User: The target is the aggregation promoting factor-like surface protein from Lactobacillaceae, perhaps only one domain of it, and the binder is a nanobody numbered straight along its chain.
Target sequence: MNYTPKTTTTSSYSSTATGSEASAKAWIASKESGGSYSARNGQYVGKYQLSSSYLNGDYSAANQERVADNYVKSRYGSWSAAKSFWQANGWY
Starting binder sequence: QVQLVESGGGLVQPGGRLRLSCAASGFDFDILIVQWYRQSPGTERELVAAIDDRGDRIDYGDSVKGRFTISRDNAKTTVYLEMNSLKPEDTATYYCSAIWSGKNYWGRGTQVTVSS

Backbone model:
């Protein structure tokens, strides 16, 4: 992708995070990458600094959002809980 | 049903060592984030160590850094806490905790007592 995806991509995705959940998600993104889909730190890639293995070769913004939401849901249940974990531990 | 079972606690002399185990069953261990906590009577529960689902990211409480090591063996679905250079202030009930599917799960704890 040459840019942050718009809603017209074939891999469209809408995050389920709203209100305080969207705020917690944005907070984590800011801490992890400054909000950049192109950030990289070793095996950790993208806006949410997830292991590249979780992205399965699809580094598109839509997939980063989808994988991040699923990562947080399956482990923490909510972005607010993930933020709390991050504040205590410095990662999520 | 899911279960966390701690073992390896006991009575040791100051300067001694212990290895705690947390056996997990019924979880999807490959996505399990595991923490050790401890609590002494009259105190709040304190985070001792945390390990991510892959064993790549690890954190320790300030009071145990350099003395304790957390690790995991995914083939045995077990997380370990190697405790070295034990001090009387390490005396506590140690709890294994897992974060999974939006809930925290807890074992019943194992007692560690460091006394001469």
Structures and outcomes alike are computed, not measured: every verdict on binding here rests on a predicted interface score. The first mutant carries one substitution in CDR2, A50W, swapping a very small side chain for the largest one. How does it fare?

Model: Its predicted affinity is lower, so the starting design remains the current lead. The model gives no dependable placement on the target for either version, so there are no contacts to explain the drop. Tryptophan's bulk may be hard to fit where alanine sat, but that is only an inference from size.

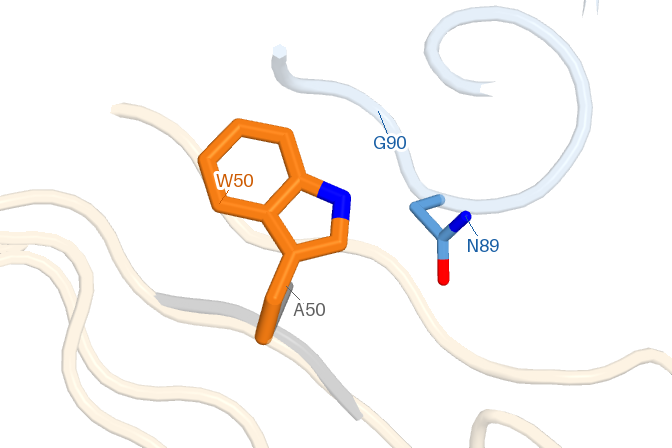
A50W in close-up, with the old side chain gray, the new one orange and target residues N89 and G90 blue, the old binder being laid onto the new pose. Only one of the repeated predictions is pictured each time, with dashes for its possible hydrogen bonds; the description keeps to bonds found in a majority of the models.

User: The next mutant pairs I31W in CDR1 with S101M in CDR3. Both new side chains are larger and largely hydrophobic. What happens?

Model: The pair has lower predicted affinity than the current lead, which stays unchanged. Again neither binder is placed reliably, so what I31 and S101 did before, and what W31 and M101 do now, can't be read from contacts. More hydrophobic surface evidently isn't enough in this prediction, and the two substitutions can't be judged separately.

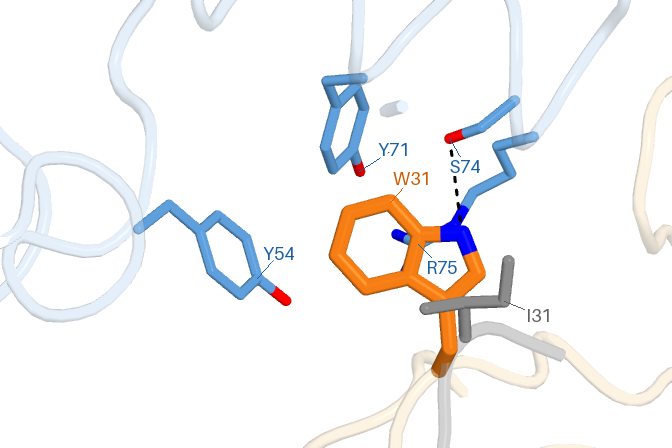
I31W in close-up, drawn with target residues Y54, Y71, S74 and R75.

User: Now two CDR2 positions change together: D52W and R57I. One negative and one positive charge give way to hydrophobic side chains. Does the mutant gain?

Model: No, predicted affinity is lower, and the starting design is kept. With no trustworthy pose before or after, the contacts are silent on the cause. One possible reading is that this part of CDR2 needs some polarity or charge, but the double change can't show which residue matters.

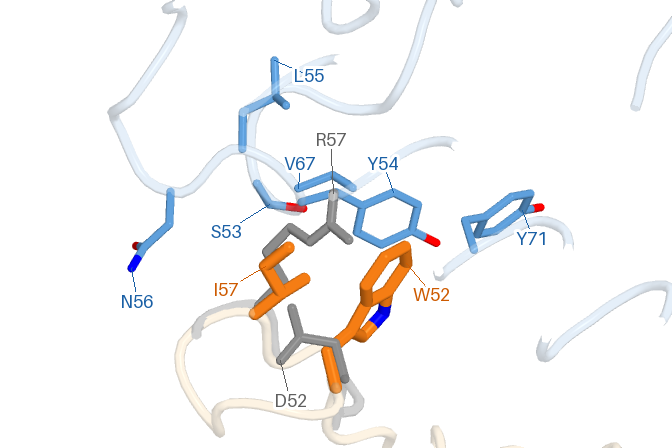
D52W and R57I in close-up with target residues S53, Y54, L55, N56, V67 and Y71, the old binder being laid onto the new pose.

User: Next is a single CDR3 substitution, I99Y. It trades an aliphatic side chain for a larger aromatic one with a hydroxyl group. Which way does it go?

Model: Downward: the mutant is predicted to bind less well than the current lead, so I99 stays. Because this substitution stands alone, the drop belongs to it. The structural reason remains open, since neither version has a reliable pose; the added size or the polar hydroxyl could be unwelcome.

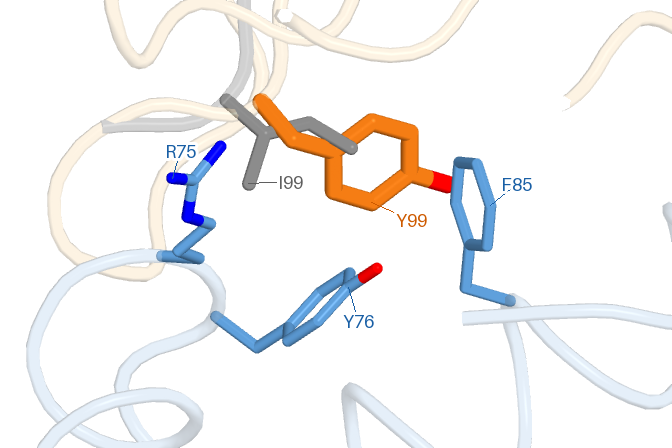
I99Y in close-up, with target residues R75, Y76 and F85 drawn.

User: Back in CDR2, a mutant combines R57F with I58N. The first removes a positive charge and adds an aromatic ring; the second turns a hydrophobic residue polar. What is the outcome?

Model: Predicted affinity is lower once more, and the starting design is still the one carried forward. The model settles on no firm position for either side chain, old or new. Losing the charge at 57 is a plausible cost, as it was with R57I, but here too a partner changed at the same time.

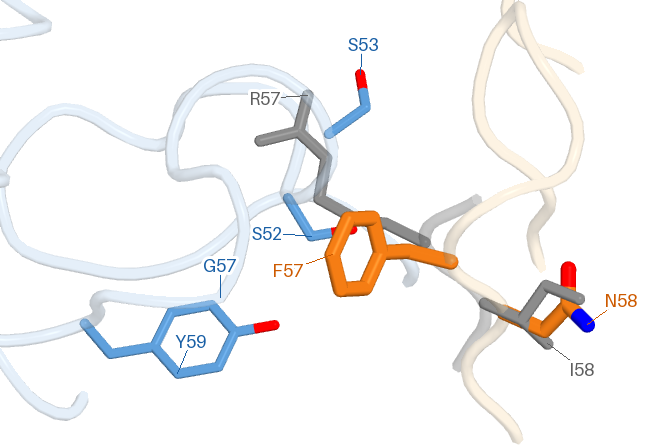
R57F and I58N in close-up with target residues S52, S53, G57 and Y59, the old binder being laid onto the new pose.

User: The next mutant has I33S in CDR1 and A50V in CDR2. Position 33 becomes small and polar, while position 50 grows only modestly. Better or worse than the current lead?

Model: Worse, with lower predicted affinity, and both substitutions are dropped. No dependable contacts exist on either side of the comparison. Serine gives up most of isoleucine's hydrophobic surface, which may hurt, but the extra bulk of V50 could contribute as well.

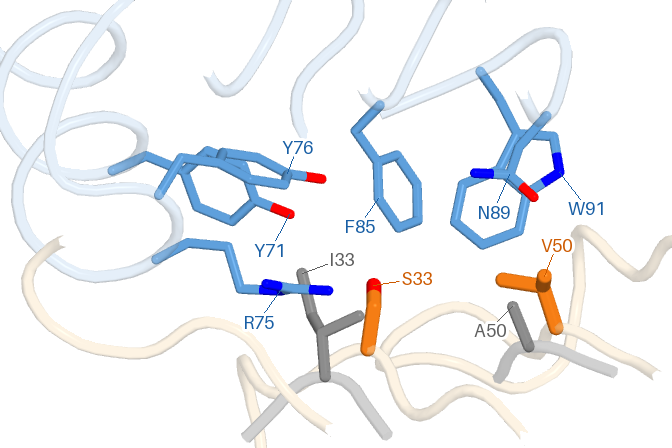
I33S and A50V in close-up, with target residues Y71, R75, Y76, F85, N89 and W91 drawn.

User: A50V returns with a different partner, D56Y, also in CDR2. That partner replaces a negative charge with an aromatic side chain. How does this version do?

Model: It also falls below the current lead in predicted affinity, so A50 and D56 both stay. Valine at 50 has now appeared in two weaker mutants, though never alone. The contacts can't say whether V50, the lost charge at 56, or both are responsible, because the poses remain unreliable.

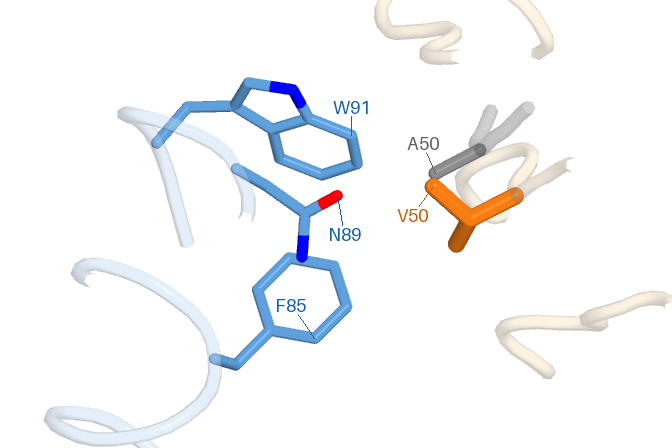
A50V in close-up, with target residues F85, N89 and W91 drawn.

User: Next come R57K in CDR2 and S101Y in CDR3. The first keeps a positive charge on a different side chain; the second replaces a small polar residue with a large aromatic one. What does the prediction say?

Model: Predicted affinity is higher, and this mutant becomes the current lead. It also has a reliable pose, which the starting design lacked. K57 lies against the target's Y44 and W91. Y101 contacts S74, and its backbone hydrogen-bonds with the backbones of S74 and R75. Retaining the charge at 57 may help beside those aromatic rings, but the gain belongs to the pair.

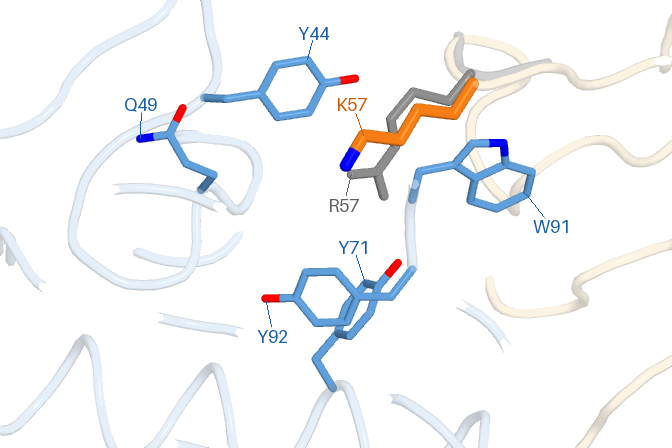
R57K in close-up, with target residues Y44, Q49, Y71, W91 and Y92 drawn.

User: Starting from that lead, a mutant changes two neighbours in CDR3: W100P and Y101R. One brings in proline, the other swaps an aromatic ring for a positive charge. Does the loop tolerate it?

Model: Apparently not: predicted affinity is much lower, and W100 and Y101 are retained. In the lead, W100 makes only slight contact with S74 and R75, while Y101 touches S74 and shares backbone hydrogen bonds with both. The mutant has no trustworthy pose. Proline lacks a backbone N–H, and R101 would bring positive charge near the target's R75; either could contribute.

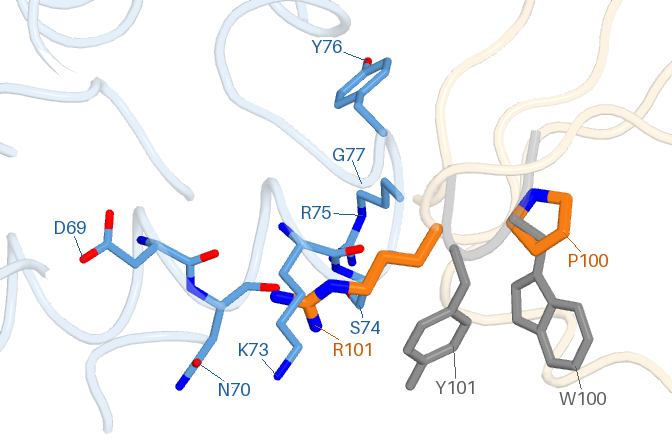
W100P and Y101R in close-up with target residues D69, N70, K73, S74, R75, Y76 and G77, the mutant being laid onto the earlier pose.

User: Now one substitution by itself, D52N in CDR2. The side chain barely changes in size but loses its negative charge. Is that enough to matter?

Model: Yes, predicted affinity is higher, and N52 joins K57 and Y101 in the current lead. Both D52 and N52 rest against the target's W91, so that contact doesn't explain the gain. Nearby, the binder's R54 and D56 now reach Y44, and R54 exchanges a hydrogen bond to S53 for one to S51. Neutral asparagine may simply suit this spot better than a charged residue.

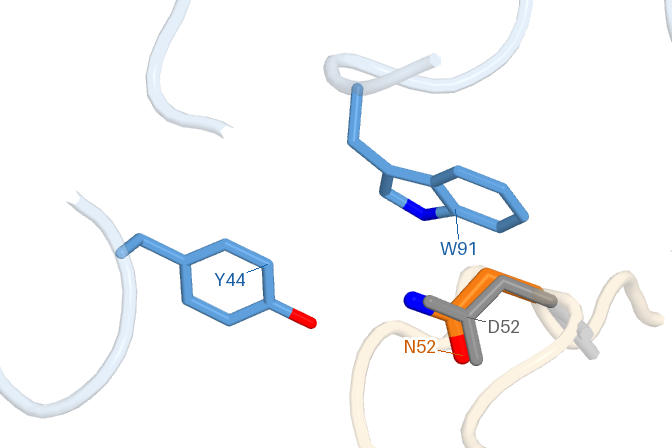
D52N in close-up, with target residues Y44 and W91 drawn.

User: The next mutant alters the same CDR2 position, N52M, together with Y101Q in CDR3. A polar residue becomes hydrophobic, and an aromatic one becomes polar and flexible. What follows?

Model: A large drop: predicted affinity is much lower, and the current lead keeps N52 and Y101. Before the change, N52 sits against W91, and Y101 holds S74 and R75 through its backbone while also touching S74. Afterwards the model offers no reliable placement. The loss of tyrosine's ring may matter, but the methionine can't be excluded.

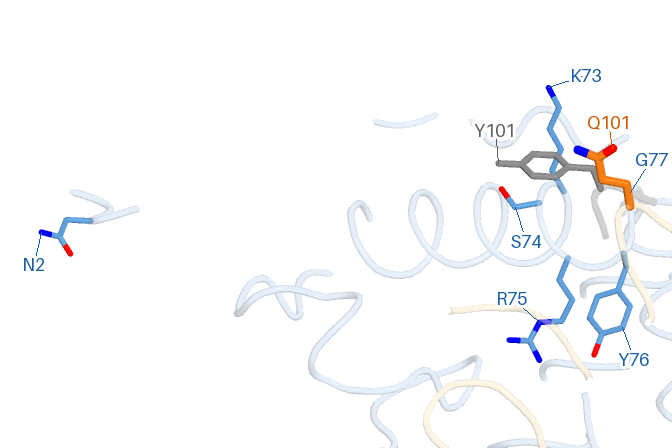
Y101Q in close-up, with target residues N2, K73, S74, R75, Y76 and G77 drawn.

User: Another mutant joins R54N in CDR2 to Y101H in CDR3. Asparagine is shorter than arginine and uncharged; histidine keeps a ring, though a smaller one. Where does it land?

Model: Below the current lead, with lower predicted affinity, so R54 and Y101 remain. R54 lies along the target's Y44 and S51 and hydrogen-bonds to Q43 and S51; N54 has only a faint contact with the target's Y54. The binder's D56 also loses its contact with Y44. H101, by contrast, keeps the backbone bonds to S74 and R75, and its side chain adds one to the backbone of S74. The thinner contact around position 54 is a likely reason, though the pair isn't separated.

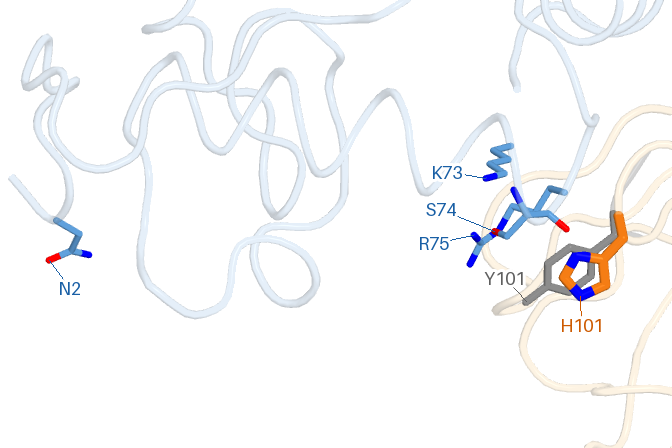
Y101H in close-up, with target residues N2, K73, S74 and R75 drawn.

User: I33L in CDR1 now comes with N52R in CDR2. Leucine has the same atoms as isoleucine in a different branching pattern, while arginine is long and positively charged. What is the verdict?

Model: Much lower predicted affinity, so the current lead still carries I33 and N52. There, I33 nestles among the target's R75, F85 and W91, and N52 meets W91. The mutant has no dependable pose. Arginine's length and charge seem the bigger disturbance, yet the altered shape of L33 may count too.

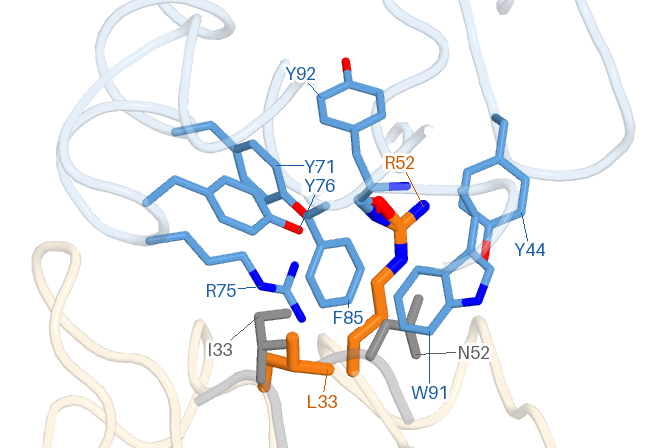
I33L and N52R in close-up, with target residues Y44, Y71, R75, Y76, F85, W91 and Y92 drawn.

User: Two larger aromatic side chains arrive together next: K57Y in CDR2 and I99W in CDR3. Both positions face aromatic residues on the target. Do they improve the fit?

Model: They do not; predicted affinity is much lower, and K57 and I99 stay in place. K57 lies against Y44 and W91, and I99 against Y76 and F85, but the mutant has no reliable pose to replace those contacts. Tyrosine gives up lysine's charge and tryptophan adds bulk at 99. Either could be harmful, and the prediction doesn't divide the blame.

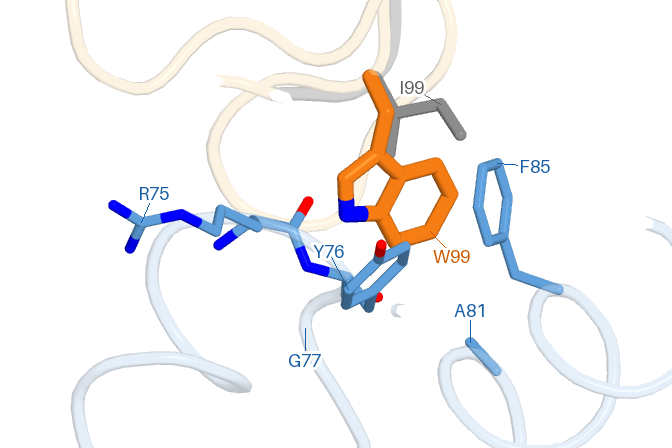
I99W in close-up with target residues R75, Y76, G77, A81 and F85, the mutant being laid onto the earlier pose.

User: Next, CDR2 receives R54F and I58T. The first exchanges a long charged side chain for an aromatic ring; the second makes a hydrophobic position smaller and more polar. How does that compare?

Model: Favourably: predicted affinity is higher, and the current lead now includes F54 and T58. R54's hydrogen bonds to Q43 and S51 disappear, while F54 settles against the target's S51 and Y54. At 58, isoleucine only grazes W91, whereas the backbone of T58 hydrogen-bonds to it. The aromatic contact and the new hydrogen bond may together outweigh what arginine supplied, but neither substitution is tested alone.

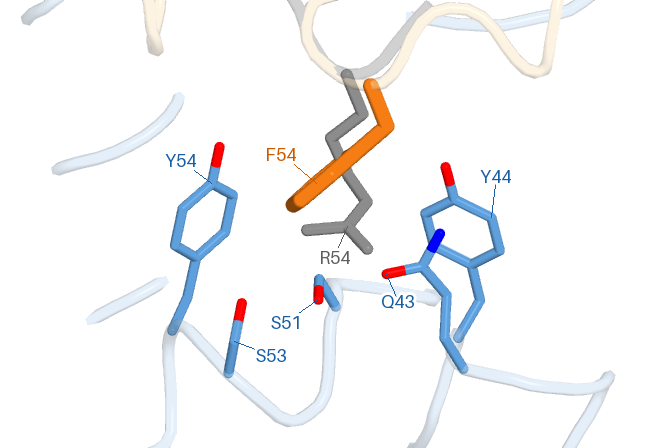
R54F in close-up, with target residues Q43, Y44, S51, S53 and Y54 drawn.

User: From this lead, a mutant takes F54W in CDR2 and I99E in CDR3. One enlarges an aromatic side chain; the other replaces a hydrophobic residue with a negative charge. What happens here?

Model: Predicted affinity is much lower, and the current lead is unchanged. F54 touches S51 and Y54 in that lead, and I99 sits against Y76 and F85; neither replacement has a trustworthy pose. A charged glutamate is a poor match for a hydrophobic contact, which may explain much of the loss, though the extra size of W54 could add to it.

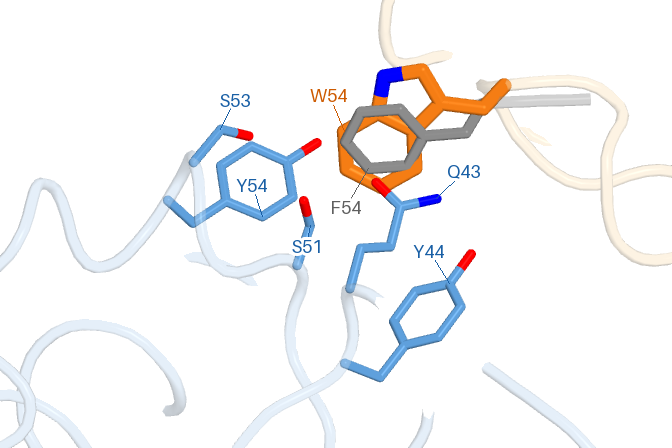
F54W in close-up, with target residues Q43, Y44, S51, S53 and Y54 drawn.

User: Which design is best overall, then?

Model: The best is the lead carrying R57K, S101Y, D52N, R54F and I58T. Its predicted affinity is far higher than the starting design's, and its modelled interface is confident.
Final binder sequence: QVQLVESGGGLVQPGGRLRLSCAASGFDFDILIVQWYRQSPGTERELVAAINDFGDKTDYGDSVKGRFTISRDNAKTTVYLEMNSLKPEDTATYYCSAIWYGKNYWGRGTQVTVSS

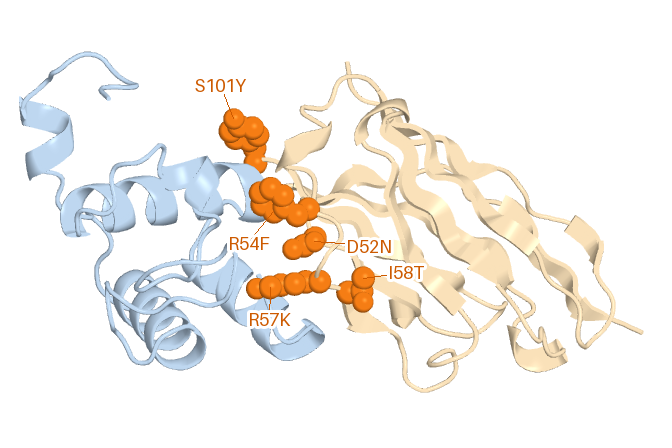
The whole final complex, with the target pale blue, the binder pale orange and the side chains that differ from the start shown as orange spheres.

User: What does this target want from a binder?

Model: The predictions favor a hydrophobic contact from CDR1 and CDR3, a mostly polar CDR2 with one aromatic side chain, and a CDR3 backbone that pairs with the target. I33 meets R75, F85 and W91, while I99 meets Y76 and F85. Isoleucine is the best residue tried at both. At 99, tyrosine alone lowers predicted affinity, and tryptophan and glutamate do so in pairs; at 33, serine and leucine fail only in pairs.

In CDR2, position 50 favors small alanine beside W91: tryptophan alone is worse, and valine is worse in both pairs. Position 52 favors neutral, polar asparagine, which contacts W91 and hydrogen-bonds to Y44 in the final model. Its advantage over aspartate is isolated; the cases against tryptophan, methionine and arginine are not. Position 57 favors lysine against Y44 and W91, while isoleucine, phenylalanine and tyrosine all appear in weaker pairs. Phenylalanine at 54 suits S51 and Y54, and threonine at 58 offers a backbone hydrogen bond to W91, but their benefit is known only jointly.

The acidic residues deserve care as well. D53 forms a salt bridge with R75 and a hydrogen bond to Y54, though no mutant tests it. D56 hydrogen-bonds to Q43 and Y44, and its one replacement, tyrosine, comes in a weaker pair.

In CDR3, W100, Y101 and G102 all share backbone hydrogen bonds with R75, and Y101 also bonds with S74. Tyrosine is the best choice tried at 101, with histidine, glutamine and arginine all in weaker pairs. Proline at 100 is a risk because it removes a backbone N–H. Overall, the predictions favor avoiding extra bulk at 50 and 99, charge at 99, and loss of the positive charge at 57.